Substitutions in a minibinder against a tetratricopeptide repeat protein

Our target is a tetratricopeptide repeat protein from a SAR202 cluster bacterium: MGQFHLAIRDYDKALRLDPKFVLGYLIRGLALNELDQHMQAVENYDQAINLSPDFTHAFIGRALAHAALGNDAEAQQDTDRAVDLGRHREQMEARLAAITEQR

Our starting design is a 69-residue minibinder: SSKEEFEKFQKKAIKYLEENAKNLEELIEGAIKFLKELEEFAKKISVESIKKFLDKLSKKILELLDKIQ

Predicted structure:
């Protein structure tokens, strides 16, 4: 866990390889969510979606971050988008419910 | 050669993720580690080769993420 925080700080160097690197923003968002920095995670998922508007994993990540923040309407909007992109609604709803139970 | 060194790095990175990314934290940590190391190769390997491996690495990370979730 301690190395995890330091690894995120170094990650910005990898983004300089390709500033339009959609996966990079996804990974940073996932890492920030694991650190309970959910608003910053949303910002990174926003960048991934801006660069790739059909990037399903970013909508999934943003839905979970919003759910953790108590932003249930936004979480549902992103869930609907992920389902439209091919994810199973039941799986998404289970994950959202798990986060809601922990709030 | 740098080319041979990069090929060994690519195999090492993919193998490590397949063997060690059993949960989200390990996947993220592994992804960050190898993207950081890839930056050093970007100084001496063609942009084309770097982008090609980034695509391969991206596909593997997304595959593993789907298995975890």
């Amino acid at each position: 866990m301690g190395q995890f925080h330091l690894a995120i700080r170094d990650y910005d160097k990898a983004l300089r390889l390709d500033p339009k690197f959609v996966l990079g923003y996804l990974i940073r968002g996932l890492a920030l969510n694991e650190l309970d920095q959910h608003m910053q995670a949303v910002e990174n998922y926003d960048q991934a979606i801006n660069l790739s508007p059909d990037f399903t994993h970013a909508f999934i990540g943003r839905a979970l971050a919003h759910a953790a923040l108590g932003n249930d309407a936004e979480a549902q909007q992103d869930t609907d988008r992920a389902v439209d992109l091919g994810r199973h609604r039941e799986q998404m709803e289970a994950r959202l419910a798990a986060i809601t139970e922990q709030r | 050669s740098s080319k041979e060194e990069f090929e060994k790095f690519q195999k090492k990175a993919i193998k490590y993720l397949e063997e060690n990314a059993k949960n989200l934290e390990e996947l993220i940590e592994g992804a960050i580690k190898f993207l950081k190391e890839l930056e050093e190769f970007a100084k001496k390997i063609s942009v084309e080769s770097i982008k090609k491996f980034l695509d391969k690495l991206s596909k593997k990370i997304l595959e593993l993420l789907d298995k975890i979730q």

The site is mostly helical. The binder's second helix lies across the target's Phe4, Ala7, Tyr11 and Ile27, and its third covers the target's Phe21, Leu23, Leu30 and Phe55. Around this hydrophobic surface, the target offers polar partners such as Asp10, His57, Arg87 and Arg95.

Every structure and every effect on binding here is computed, not measured. Each step changes the incumbent, meaning the best design so far, and the substituted residues always belong to the binder.

Step 1. We begin with phenylalanine in place of Leu35, isoleucine in place of Leu38, leucine in place of Glu39 and valine in place of Leu65. On the target, Leu35 touches Tyr11 and Phe21, Leu38 touches Leu17, Glu39 touches Lys13 and Leu17, and Leu65 touches Leu30 and His57. The bottom line is poorer predicted binding. The variant cannot be placed reliably, so we have no contacts to explain why.

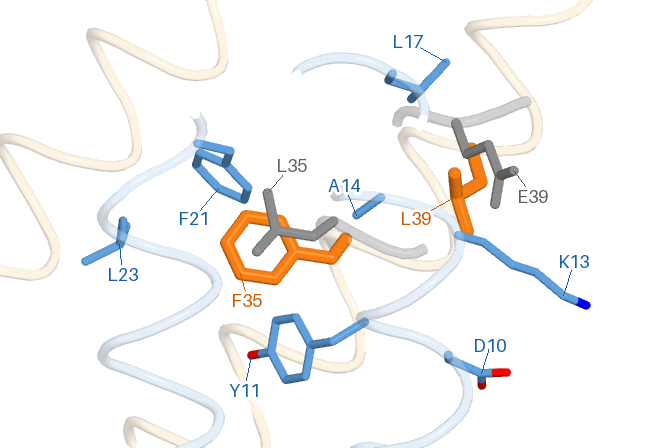
Phenylalanine at 35 and leucine at 39 near the target's Tyr11, Leu17 and Phe21, with old side chains gray, new ones orange and target residues blue. In every panel, a dashed line is a polar contact in that particular model; the text follows the consensus of the predictions, so the two can differ.

Step 2. Next come phenylalanine in place of Leu24, which rests on the target's Glu34, and tyrosine in place of Leu65, which meets the target's Leu30 and His57. As a result, much predicted affinity is lost. The bound arrangement is uncertain, but either ring may be too bulky for a leucine's space.

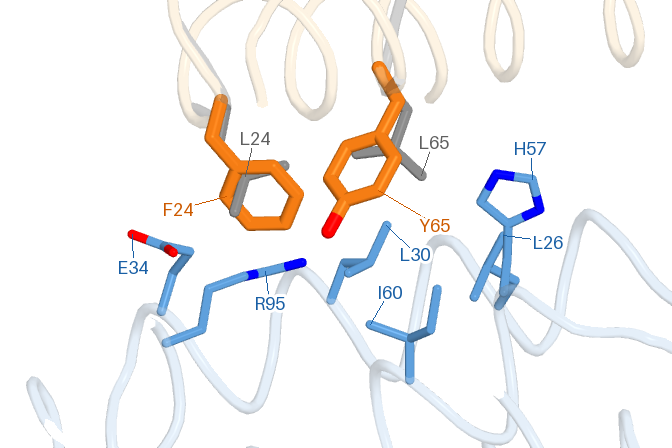
Phenylalanine at 24 and tyrosine at 65, overlaid on the earlier pose, near the target's Leu30, Glu34 and His57.

Step 3. Now we try lysine in place of Leu24, leucine in place of Ile28, phenylalanine in place of Leu62 and histidine in place of Asp66. On the target, Leu24 meets Glu34; Ile28 meets Phe4, Leu30 and Ala31; Leu62 meets Leu23, Phe55 and His57; and Asp66 hydrogen-bonds to His57 and forms a salt bridge with Arg87. Modelled engagement likely fades sharply. With no trustworthy pose, we cannot apportion the loss.

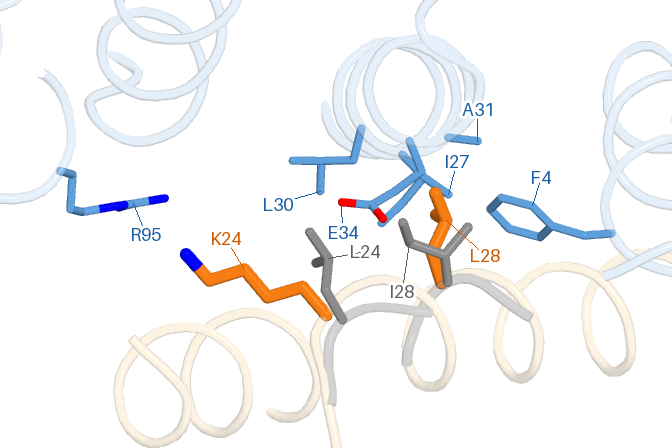
Leucine at 28 and lysine at 24, overlaid on the earlier pose, near the target's Phe4, Leu30 and Glu34.

Step 4. We again put leucine in place of Ile28, beside the target's Phe4, Leu30 and Ala31, now with methionine in place of Asp66, the partner of the target's His57 and Arg87. Against the incumbent, this is predicted to leave a far poorer binder. No dependable complex emerges. Methionine cannot make a salt bridge, which may matter, although leucine's different branching could too.

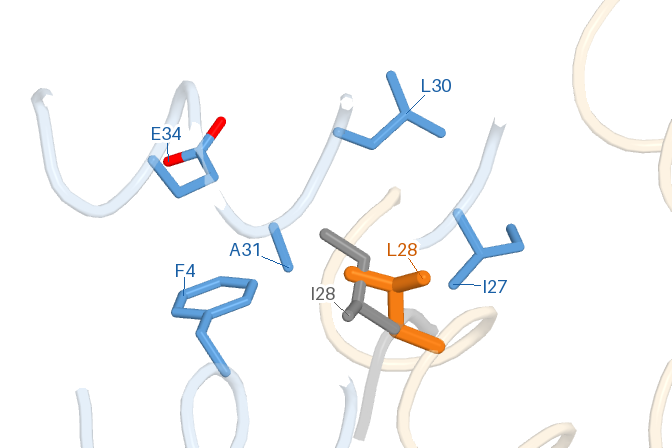
Leucine at 28 near the target's Phe4, Leu30 and Ala31.

Step 5. Here we have serine in place of Leu62, which lies against the target's Leu23, Phe55 and His57, and glutamate in place of the terminal Gln69, which hydrogen-bonds to the target's Arg95. Predicted affinity comes out far behind the incumbent's. The pose is unresolved, but small, polar serine seems a poor cover for that hydrophobic patch.

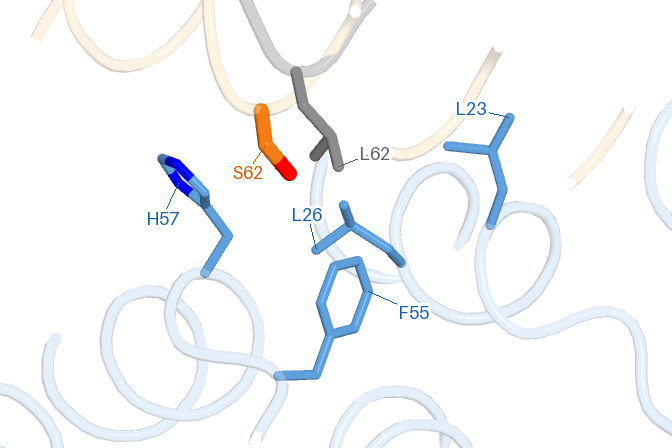
Serine at 62 near the target's Leu23, Phe55 and His57.

Step 6. In the second helix, we try leucine in place of Ile32 and tryptophan in place of Leu35. Ile32 touches the target's Ala7, Tyr11 and Ile27, and Leu35 its Tyr11 and Phe21. The bottom line on this pair is poorer computed binding. Tryptophan might crowd the target's rings, though we have no reliable structure to check.

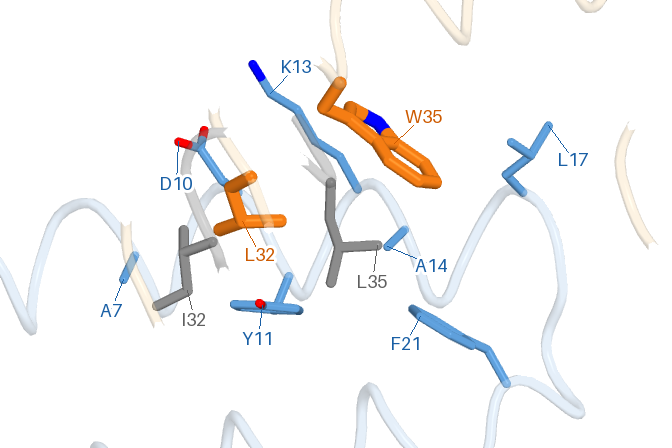
Tryptophan at 35 and leucine at 32 near the target's Ala7, Tyr11 and Phe21.

Step 7. We take tyrosine in place of Leu24, histidine in place of Glu29, isoleucine in place of Leu35 and valine in place of Leu38. On the target, Leu24 contacts Glu34, Glu29 only grazes Gln3 and Phe4, Leu35 contacts Tyr11 and Phe21, and Leu38 contacts Leu17. As a result of these substitutions, predicted affinity is lost. The placement is doubtful, and the cause stays open.

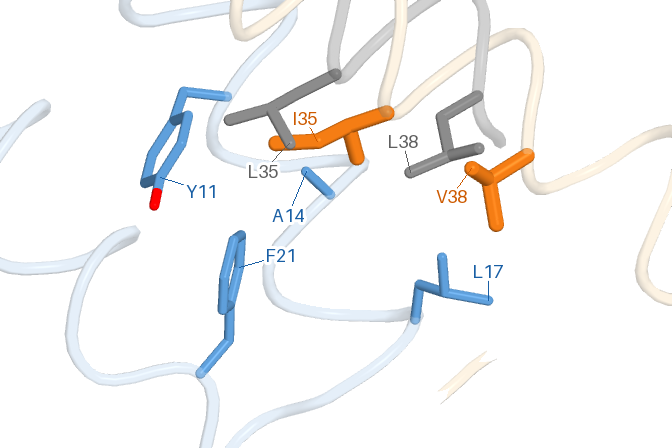
Isoleucine at 35 and valine at 38 near the target's Tyr11, Leu17 and Phe21.

Step 8. Consider glutamine in place of Glu29, at the fringe of the target's Gln3 and Phe4, and valine in place of Ile32, against its Ala7, Tyr11 and Ile27. Modelled engagement likely remains steady. Gln29 settles on the target's Gln3, while Val32 trades the target's Ile27 for Asp10. Small gains and losses may cancel, and the starting design remains the incumbent.

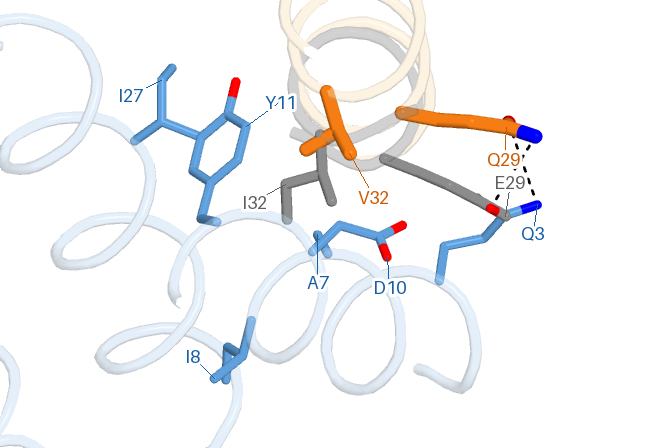
Valine at 32 and glutamine at 29 near the target's Gln3, Ala7 and Tyr11.

Step 9. Now we put proline in place of Glu25 and leucine in place of Glu29. Both glutamates skim the target's Phe4, the first also brushing its Met1 and the second its Gln3. Against the incumbent, this is predicted to leave a better binder. Both new side chains rest against the target's Phe4, and hydrocarbon probably suits that ring better than carboxylates do. We carry both forward, without knowing their separate shares.

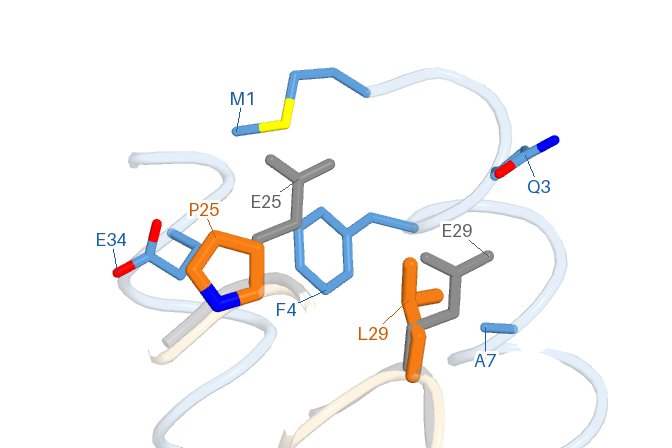
Leucine at 29 and proline at 25 near the target's Met1, Gln3 and Phe4.

Step 10. We try serine in place of Leu29, which covers the target's Phe4, and tyrosine in place of Asp66, which bonds to its His57 and Arg87. Computed affinity comes out far behind. There is no convincing pose, and giving up either the nonpolar contact or the salt bridge could be responsible.

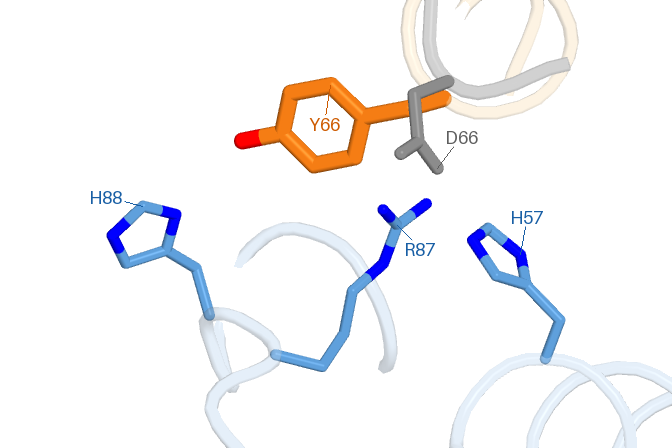
Tyrosine at 66 near the target's His57, Arg87 and His88.

Step 11. Next is phenylalanine in place of both Leu38, which touches the target's Leu17, and Leu62, which touches its Leu23, Phe55 and His57. The bottom line is much poorer predicted binding. Phe38 finds no lasting contact. Phe62 keeps the target's Phe55 and reaches Leu26, but leaves Leu23 and His57. The binder's Leu57 also takes over from its Ser58 against the target's Leu23, suggesting that the added bulk shifts the third helix.

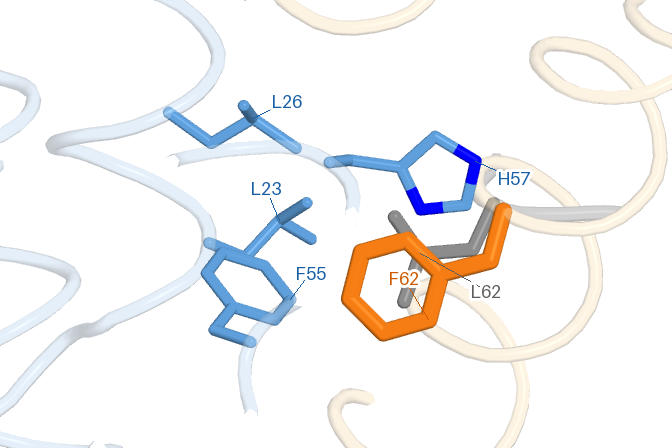
Phenylalanine at 62 near the target's Leu23, Leu26 and Phe55.

Step 12. We put alanine in place of Lys36, which forms a salt bridge with the target's Asp10, and arginine in place of Leu62, over its Leu23, Phe55 and His57. As a result, a great deal of predicted affinity is lost. The complex is too uncertain to inspect, but a charge on that hydrophobic patch could be costly, as could the missing bridge.

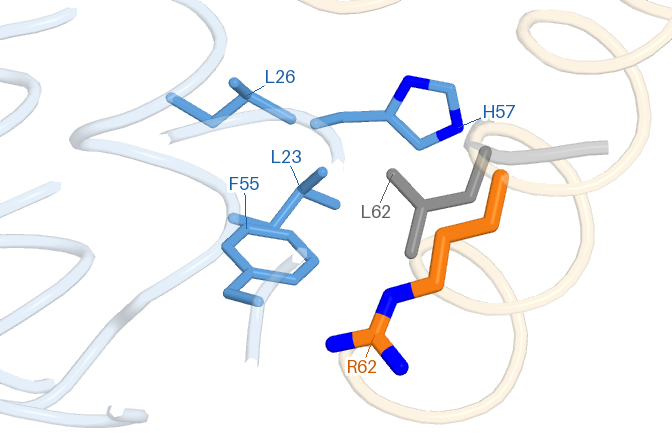
Arginine at 62 near the target's Leu23, Phe55 and His57.

Step 13. Now take methionine in place of Ile32, currently touching the target's Ala7 and Tyr11, and lysine in place of Leu54, touching its Phe21. Modelled engagement likely intensifies greatly. Met32 keeps those neighbours and adds the target's Phe4, Ile8, Ile27 and Ala31, as though its long, flexible chain fills a pocket between helices. Lys54 still leans on the target's Phe21 and adds a salt bridge to Asp18. Elsewhere, the binder's Ile28 gains the target's Glu34, the binder's Leu24, Leu38 and Ser58 lose contacts, and its Glu39 nears the target's like-charged Asp18. Either substitution could drive the gain, and both go forward.

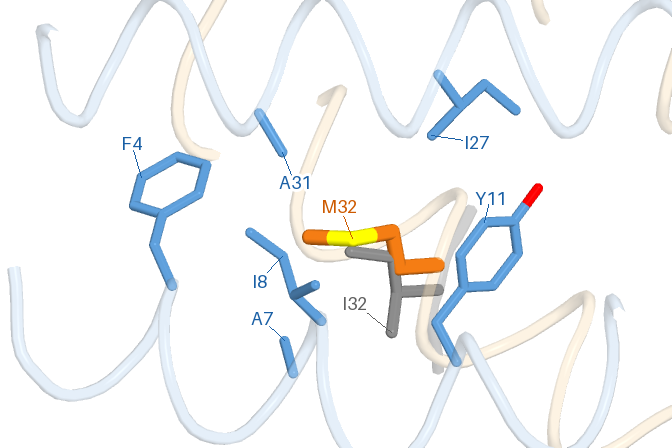
Methionine at 32 near the target's Phe4, Ile8, Tyr11 and Ile27.

Step 14. We try alanine in place of Glu5, a first-helix residue with no consistent target contact, and methionine in place of Gln69, which now only brushes the target's Leu30, His57 and Arg95. Against the incumbent, this is predicted to leave binding essentially unchanged. Met69 lies on the target's Leu30, His57 and Ile60, with a backbone hydrogen bond to Arg95, and the like-charge approach disappears. These contacts do not explain the flat result, and neither substitution is kept.

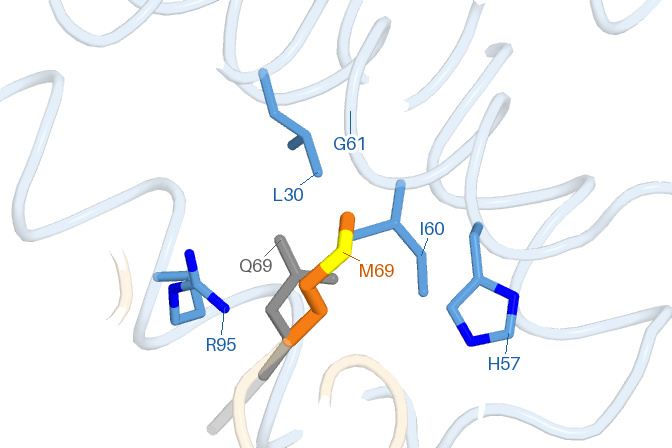
Methionine at 69 near the target's Leu30, His57, Ile60 and Arg95.

Step 15. Here we have alanine in place of Leu35, against the target's Tyr11 and Phe21, and arginine in place of Gln69, loosely beside its Leu30, His57 and Arg95. Predicted affinity comes out far behind. Ala35 retains only the target's Tyr11, and Arg69 holds no stable contact. The binder's Ile28 and Met32 lose the target's Glu34 and Phe4 respectively, although Ser58 regains the target's Leu23. Alanine is probably too short to span both rings, and arginine may be repelled by the target's Arg95.

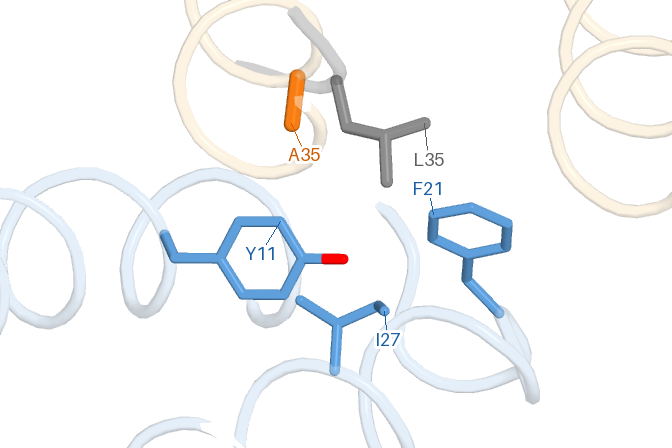
Alanine at 35 near the target's Tyr11, Phe21 and Ile27.

Step 16. We combine valine in place of Ile28, aspartate in place of Glu40, lysine in place of Ser49 and methionine in place of Gln69. Ile28 touches the target's Phe4, Leu30, Ala31 and Glu34, and Gln69 grazes its Leu30, His57 and Arg95; the others have no regular partner. The bottom line is improved predicted binding, and all four go forward. Val28 gives up only the target's Glu34, which the binder's Pro25 picks up, and Met69 repeats its contacts from step 14. The binder's Lys36 reaches the target's Lys13, Asp66 adds a backbone hydrogen bond to the target's Arg87, and the like-charge approach goes. Since Met69 brings no gain in step 14, the benefit may involve its companions, but none is isolated.

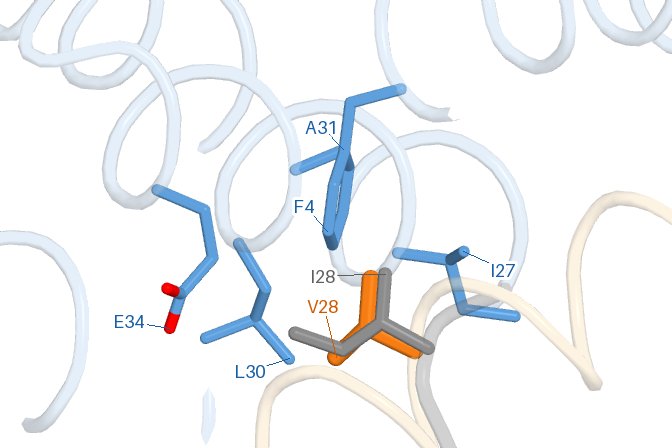
Valine at 28 near the target's Phe4, Leu30 and Ala31.

Step 17. Next come isoleucine in place of Val28, on the target's Phe4, Leu30 and Ala31, and phenylalanine in place of Leu29, on its Gln3 and Phe4. As a result, predicted affinity is neither gained nor lost. Ile28 recovers the target's Glu34, Phe29 adds the target's Ala7, and Lys36 reaches the target's Ala14. This region seems to tolerate extra bulk without rewarding it, and the incumbent stays.

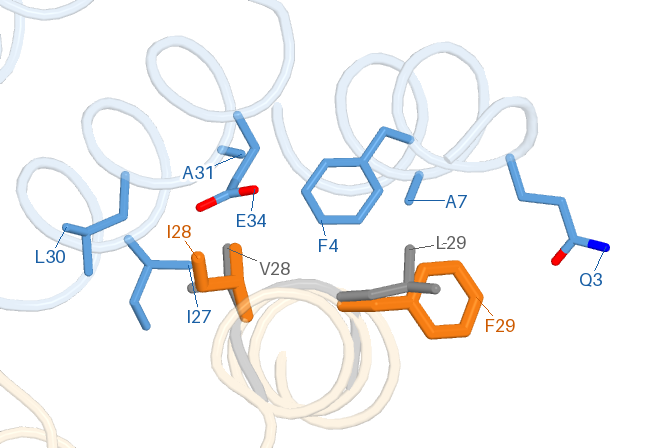
Isoleucine at 28 and phenylalanine at 29 near the target's Phe4, Ala7 and Glu34.

Step 18. We put isoleucine in place of Lys36, which touches the target's Asp10 and Lys13, and threonine in place of Glu39, which touches its Ala14. Modelled engagement likely remains steady, so neither is kept. Ile36 meets the target's Ala7, Asp10 and Tyr11, and Thr39 its Ala14 and Leu17. That packing may be offset by the binder's Asp66 losing its backbone hydrogen bond to the target's Arg87.

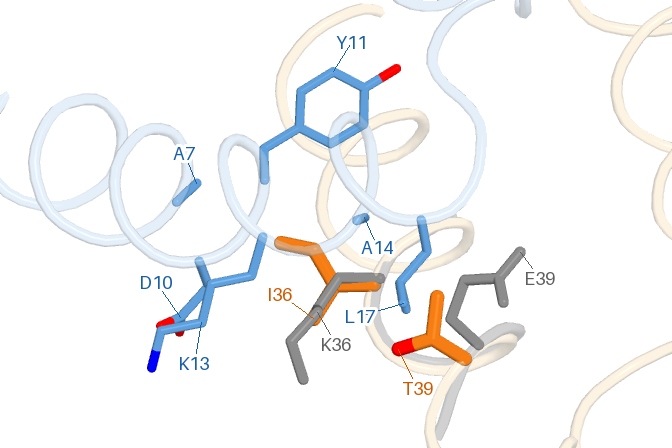
Isoleucine at 36 and threonine at 39 near the target's Asp10, Tyr11, Ala14 and Leu17.

Step 19. We try valine in place of Leu35, lysine in place of Glu39, serine in place of Ile61 and aspartate in place of Leu65. On the target, Leu35 meets Tyr11 and Phe21, Glu39 meets Ala14, Ile61 meets Leu23 and Ile27, and Leu65 meets Leu30. Against the incumbent, this is predicted to leave a far poorer binder. We lack a credible pose, but polar groups at 61 and 65 plausibly spoil the third helix's hydrophobic face.

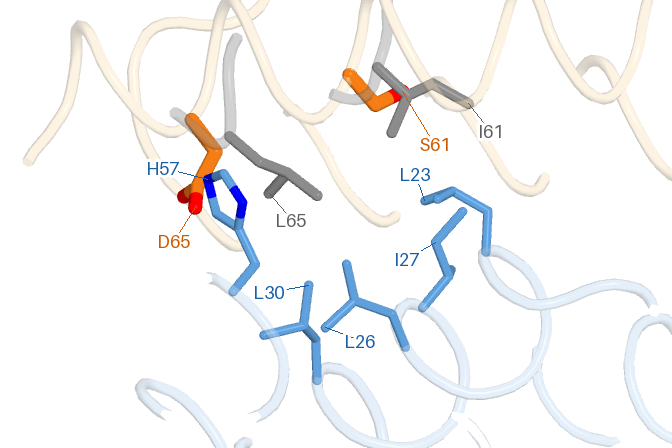
Aspartate at 65 and serine at 61 near the target's Leu23, Ile27 and Leu30.

The best design is the one from step 16, with a confidently modelled interface and far better predicted binding than the start: SSKEEFEKFQKKAIKYLEENAKNLPELVLGAMKFLKELEDFAKKISVEKIKKFKDKLSKKILELLDKIM

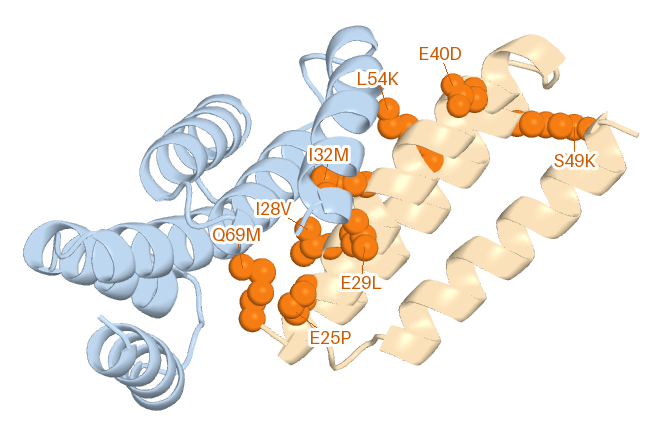
The whole final complex, with the target pale blue, the binder pale orange and side chains that differ from the start as orange spheres.

So what does this target want? Because the substitutions come in groups, our lessons about single positions are inferences. On the binder's second helix, the predictions favor nonpolar side chains around the target's Phe4: proline at 25, valine or isoleucine at 28, and leucine or phenylalanine at 29. They favor a flexible methionine at 32, reaching toward the target's Ile8 and Ile27, and leucine at 35, spanning its Tyr11 and Phe21.

On the third helix, they favor lysine at 54 beside the target's Asp18, aliphatic residues at 61, 62 and 65, and aspartate at 66 facing the target's His57 and Arg87. Methionine fits at binder position 69, though it shows no benefit of its own, and positions 36 and 39 appear more forgiving.

The predictions argue against swapping the leucines at 35, 62 and 65 for aromatic, smaller or charged residues, and against removing the carboxylate at 66. Every variant that alters one of those binder positions is predicted to bind less well.